Changing a minibinder against a PepSY domain-containing protein

The target is a PepSY domain-containing protein from Lactobacillus: MIKSISLTLNKGIYVYNIVGFDDRKDCMIQVDATNNKILGQSTQVLNYDFDKETYLNLNKTISLKEATEIATKEFRNSIPISWELEDVNDQAIWKIILIRDEQKREIKINAETKELI

The starting binder is: SKLTVEERMDIIARLMARLDDLIEVLRKGKGTMEEVLAFFEEGPPDPDIDEEKFRAFLSLLKNN

Structure prediction before any mutation:
Amino acid sequence: MIKSISLTLNKGIYVYNIVGFDDRKDCMIQVDATNNKILGQSTQVLNYDFDKETYLNLNKTISLKEATEIATKEFRNSIPISWELEDVNDQAIWKIILIRDEQKREIKINAETKELI
Amino acid sequence: SKLTVEERMDIIARLMARLDDLIEVLRKGKGTMEEVLAFFEEGPPDPDIDEEKFRAFLSLLKNN
Repeated sequence: MIKSISLTLNKGIYVYNIVGFDDRKDCMIQVDATNNKILGQSTQVLNYDFDKETYLNLNKTISLKEATEIATKEFRNSIPISWELEDVNDQAIWKIILIRDEQKREIKINAETKELI
Repeated sequence: SKLTVEERMDIIARLMARLDDLIEVLRKGKGTMEEVLAFFEEGPPDPDIDEEKFRAFLSLLKNN
């Protein structure tokens, strides 16, 4: 079960960061985006109520491409530099950071309804 | 800027394509953390990003 998927810049390195849970274990995986090297992997057995845990329904979320198009329409002439798809209390949210000249902007999108947040 | 708009967009497109591929694998599968590991360990290599262009791109972002 996936709770978040992201590609973000972390201390000069682009990193894939995936957070979720399987078989009553919380999991996190970090991968260097330039070479697919696993930078970190952790598991922890502390989540006692997995039946209550919410997670991404990837079949209901808009694509990365569509989310990026919405974000660039809102912040025109910008370049996207990071992406995060995350479940927050059973709400799927795309968070995209875009840059134009020296201005950074964060655009949040409801990944199921397409509404800007 | 040292990079052209096309060079920046190429770097961005490569990063997006790999992320999009991961999401699609998870949609088609069971959506497990084991599938995430398999994607990065047994899937095709990430697109070869020109290291010089990548460093130039990072310098423009001024790592915040």

Every structure and every effect on binding described here comes from computation, not from experiment.

In the first helix of the starting binder, L19 rests against target Y16, L64 and W83, while R27 touches target L58 and hydrogen-bonds to the backbone of target L58 and T61. What happens to binding when the binder carries L19->R and R27->Q?

Prediction: Binding probably deteriorates sharply, so the starting design remains the current lead. Neither new residue can be placed reliably. Pushing a charge into a hydrophobic patch is a plausible cause, but this step cannot separate the two changes.

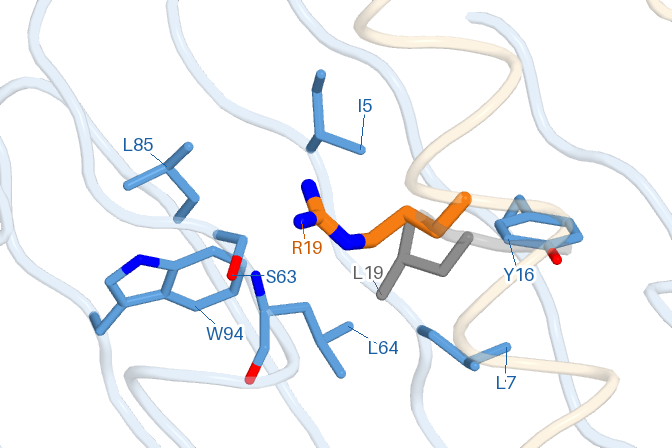
Binder L19->R, with the old side chain in gray, the new one in orange, and target residues including Y16, L64 and W94 in blue. Only one of the repeated predictions is pictured each time, with dashes for its possible hydrogen bonds; some don't hold up in repeat predictions, and the text doesn't count them.

In the binder's loops, T32 grazes target M1 and I2, and D46 touches target N36. How does a variant with T32->D and D46->E bind compared with the current lead?

Prediction: It is expected to bind about as well, and neither change is kept. The new D32 stays at the fringe, while E46 meets target N35 instead, apparently an even trade between polar neighbours.

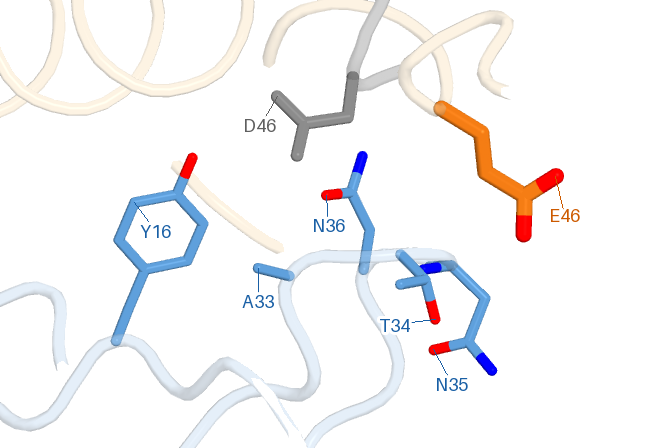
Binder D46->E near target T34, N35 and N36.

Binder M16, in the first helix, lies against target L64, T68 and W83. Would M16->Q help or hurt the interaction?

Prediction: Neither, really, so methionine stays. Glutamine loses target T68 but still reaches L64 and W83, suggesting that a flexible chain of similar length can serve even with a polar tip.

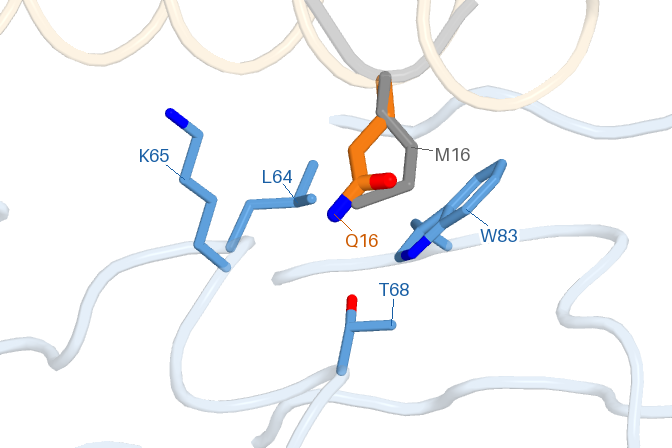
Binder M16->Q beside target L64, T68 and W83.

Binder R27 donates hydrogen bonds to the target backbone at L58 and T61. Does R27->F raise, lower or preserve binding?

Prediction: It preserves modelled binding, and arginine stays. Phenylalanine gives up those bonds and lies against target L58 and N59, while binder L26 loses target L58. The ring's packing may offset the losses.

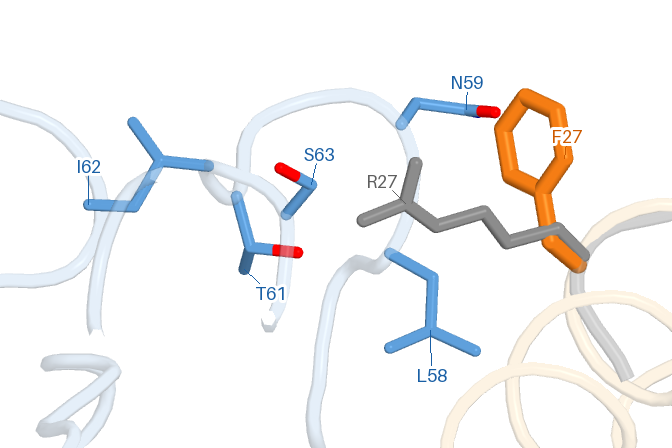
Binder R27->F beside target L58, N59 and T61.

In the binder's second helix, M33 nestles among target I2, I18, V19, G20, C27, M28 and I29. What happens to binding with M33->F?

Prediction: Binding probably stays level, and the change is set aside. Phenylalanine keeps these neighbours except M28 and adds a backbone hydrogen bond with target D22. Elsewhere the binder gains a contact with target N59, but its L26 and E41 lose theirs. This largely nonpolar patch of strands seems to accept either large hydrophobic side chain.

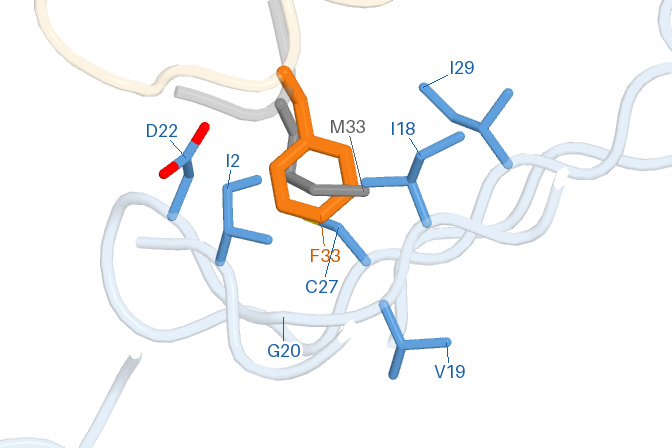
Binder M33->F among target I2, I18, D22, C27 and I29.

Binder K62, in the third helix, has no lasting contact with the target. How does the K62->E variant compare with the current lead?

Prediction: It is expected to bind more tightly and becomes the current lead. Glutamate touches target L9 and K11 and hydrogen-bonds to the backbone of K11 and G12. A carboxylate can accept bonds from backbone amides, as lysine's side chain cannot, and its charge probably suits target K11. Contacts also shift elsewhere: binder L15 and E51 gain hydrogen bonds with target Y16 and N35, while binder I12, M16 and F57 lose some packing.

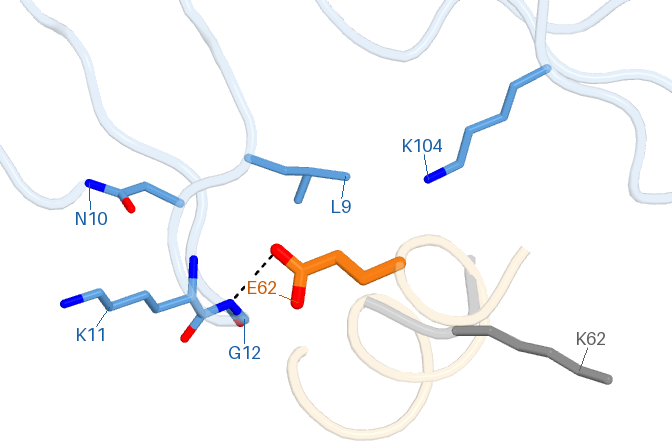
Binder K62->E beside target L9, K11 and G12.

The binder's own L58, also in the third helix, covers target L9, G12, I13 and Y14. Would L58->A help or hurt?

Prediction: Neither, really, and leucine is retained. Alanine reaches only target G12 and Y14, with other contacts coming and going across the interface. Leucine's full bulk appears unnecessary here.

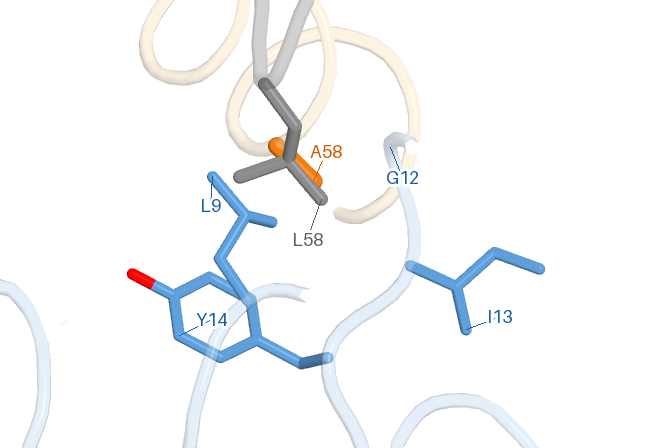
Binder L58->A with target L9, G12, I13 and Y14.

One turn earlier, binder F54 leans on target Y14 and T34. Does F54->D raise, lower or preserve binding?

Prediction: It preserves computed binding and is not adopted. Aspartate only brushes target T34, and binder L58 loses target I13. The contacts do not explain why removing an aromatic ring costs so little.

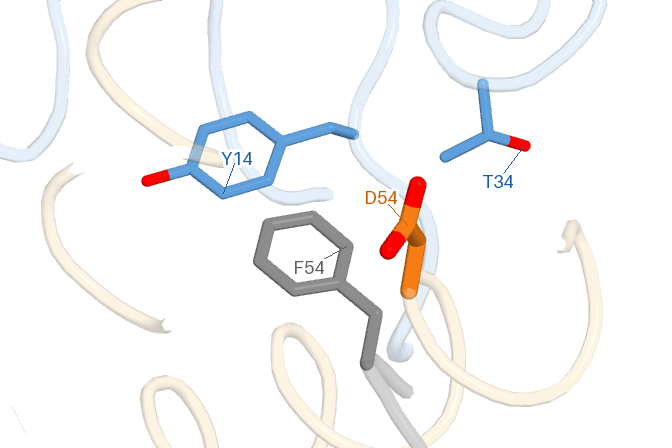
Binder F54->D near target Y14 and T34.

In the current lead, binder M16 touches target L64 and W83. What happens to binding when the binder carries M16->L?

Prediction: Binding probably deteriorates, so methionine stays. Leucine keeps the same partners, but binder D20 loses target L64 and binder E51 loses target N35, although binder F57 regains target Y14. Since glutamine was tolerated in the starting design, shape may matter more than hydrophobicity: leucine's shorter, earlier-branching chain could seat the helix differently.

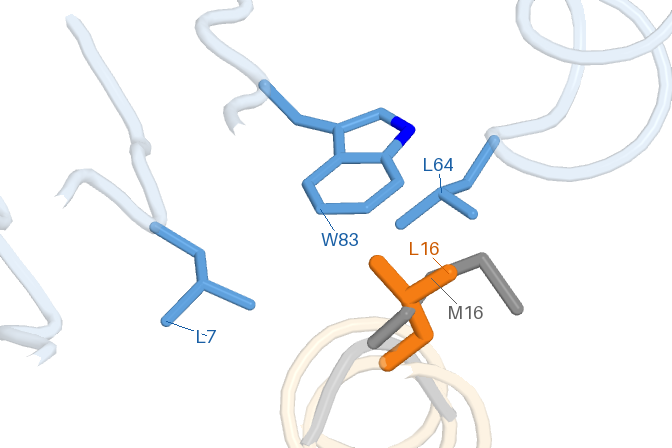
Binder M16->L beside target L7, L64 and W83.

Next door, binder L15 contacts target L7, Y14 and A33 and makes a backbone hydrogen bond with target Y16. How does the L15->I variant compare with the current lead?

Prediction: It should bind much as the current lead does, and is not kept. Isoleucine preserves all these interactions, so this hydrophobic site seems to have room for either isomer.

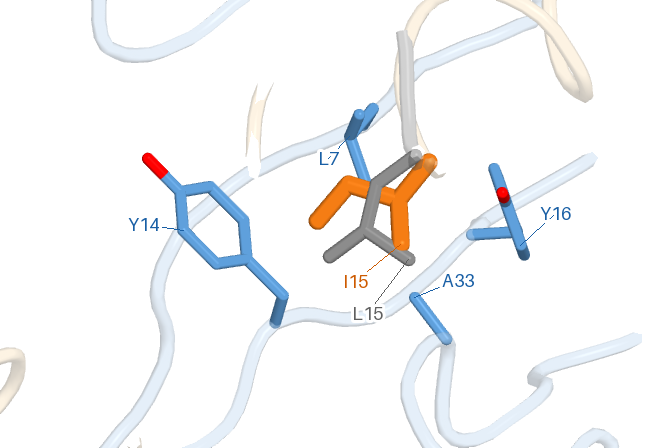
Binder L15->I among target L7, Y14, Y16 and A33.

In the binder's third helix, E51 hydrogen-bonds to target N35, and L58 covers target L9, G12, I13 and Y14. Would E51->Y together with L58->A help or hurt?

Prediction: Neither, really, and the current lead stands. Tyrosine trades the hydrogen bond for contact with target T34, and alanine retains only target Y14. As L58->A was also neutral alone, the bond to target N35 looks replaceable.

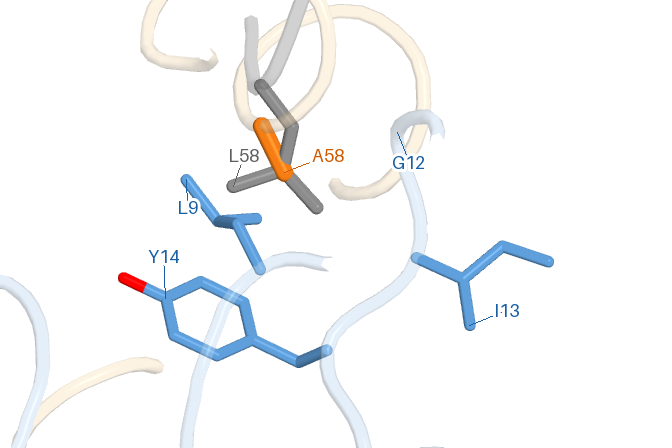
Binder L58->A, one of the paired changes, near target L9, G12, I13 and Y14.

Binder G43 sits in the loop after the second helix, without a stable target partner. Does G43->L raise, lower or preserve binding?

Prediction: It raises predicted binding and joins K62->E in the current lead. Leucine settles against target N36, while binder E51 loses its hydrogen bond to target N35 and takes over from binder F54 in touching target T34. The added side chain probably covers surface that glycine could not reach, and may also make the loop less floppy.

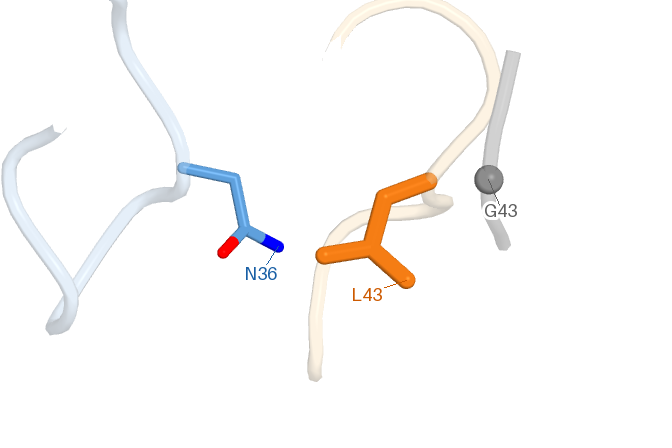
Binder G43->L next to target N36.

Binder R55, in the third helix, forms a salt bridge with target D32 and touches target T34. What happens to binding with R55->E?

Prediction: Binding probably deteriorates, and arginine stays. Glutamate finds no steady partner, and binder M9, D20 and E51 also lose contacts. The likely reason is that reversing the charge replaces attraction to target D32 with repulsion.

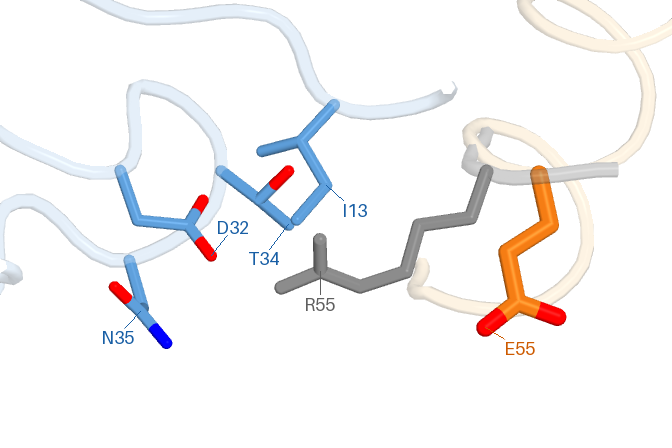
Binder R55->E near target D32 and T34.

Binder R8, in the first helix, makes no persistent target contact, while binder V36, in the second, presses on target I18 and I29. How does a variant with R8->G and V36->A compare with the current lead?

Prediction: It is expected to bind far more tightly, and both changes are carried forward. Glycine makes no steady contact either, and alanine only skims the target isoleucines. Elsewhere, binder L43 gains a backbone hydrogen bond with target N36, binder E51 again bonds to target N35, and binder F54 returns to target T34. A smaller residue at binder position 36 might let the binder settle more snugly, but neither change is tested alone, so neither can take the credit.

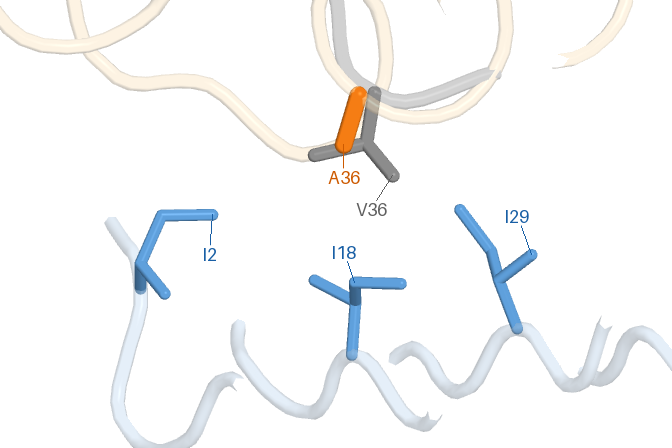
Binder V36->A with target I2, I18 and I29.

Early in the first helix, binder M9 touches target I79. Would M9->F help or hurt?

Prediction: Neither, really, so methionine remains. Phenylalanine meets the same isoleucine, and its larger ring apparently finds nothing more to hold.

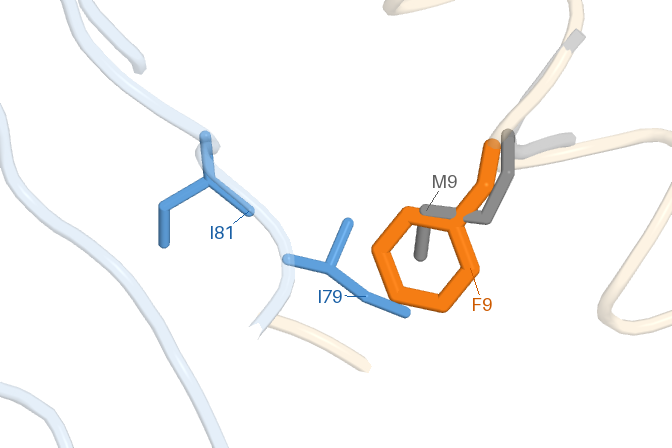
Binder M9->F near target I79 and I81.

Toward the other end of that helix, binder L26 rests against target L58. Does L26->I raise, lower or preserve binding?

Prediction: It preserves modelled binding and is not kept. Isoleucine touches target I2 as well as L58, and binder I23 also reaches target L58. However, binder L19 loses target I5 and binder R27 loses its bond to the target T61 backbone, so gains and losses may cancel.

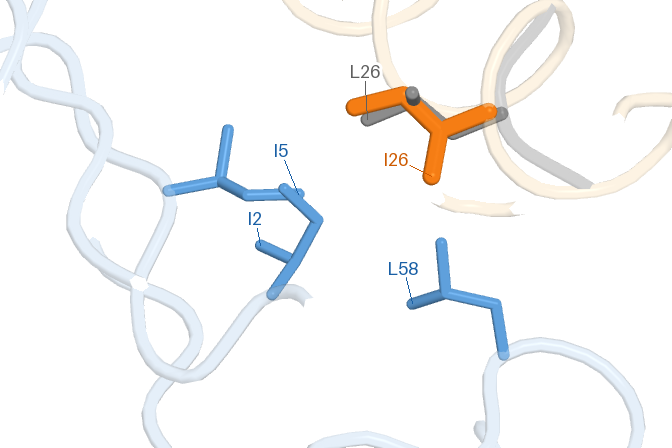
Binder L26->I among target I2, I5 and L58.

Binder R27 now touches target L58 and hydrogen-bonds to the target's T61 side chain and its L58 and T61 backbone. What happens to binding with R27->K?

Prediction: Binding probably stays level, and the current lead is unchanged. Lysine keeps only the packing against target L58. Together with the phenylalanine result, this suggests that arginine's hydrogen bonds add little, perhaps because water satisfies the same groups equally well.

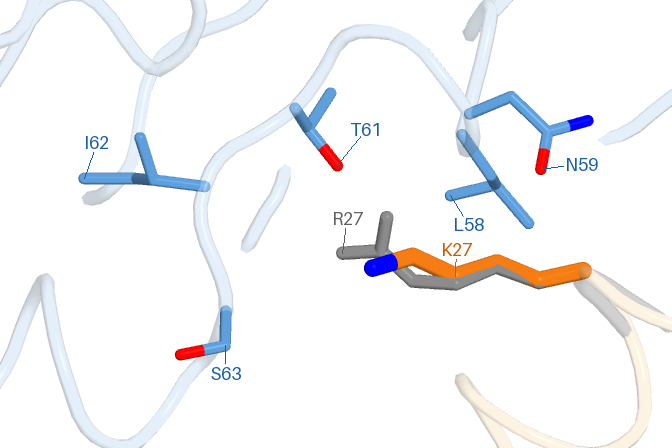
Binder R27->K beside target L58, N59 and T61.

The best design overall carries R8->G, V36->A, G43->L and K62->E. Its interface is modelled with confidence, and it is predicted to bind far better than the start: SKLTVEEGMDIIARLMARLDDLIEVLRKGKGTMEEALAFFEELPPDPDIDEEKFRAFLSLLENN

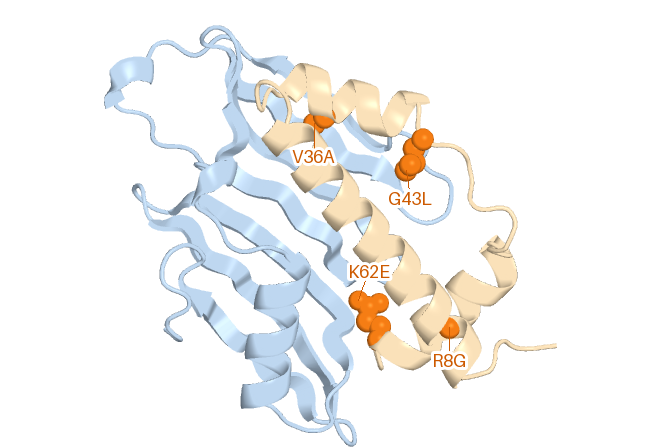
The final complex, with the target in pale blue, the binder in pale orange, and side chains that differ from the start as orange spheres.

For this target, the predictions favor a hydrophobic core with well-matched polar edges. Binder I12, L15, M16, L19 and I23 cover the surface around target Y14, Y16, L64, W83 and W94, while binder L22, M33, L37 and F40 cover the strands around target I18 and I29, though several of these positions are never varied. At the edges, the favored binder has glutamate at 62 for the target's K11 and G12 backbone, arginine at 55 for target D32, and leucine at 43 against target N36. Glycine at 8 and alanine at 36 are favored as a pair.

The predictions argue against glutamate at binder position 55, leucine at 16, where a longer flexible chain fares better, and arginine at 19 combined with glutamine at 27. Binder positions 9, 15, 26 and 33 accept the other hydrophobic residues tried, and 27, 51, 54 and 58 can give up contacts at little predicted cost.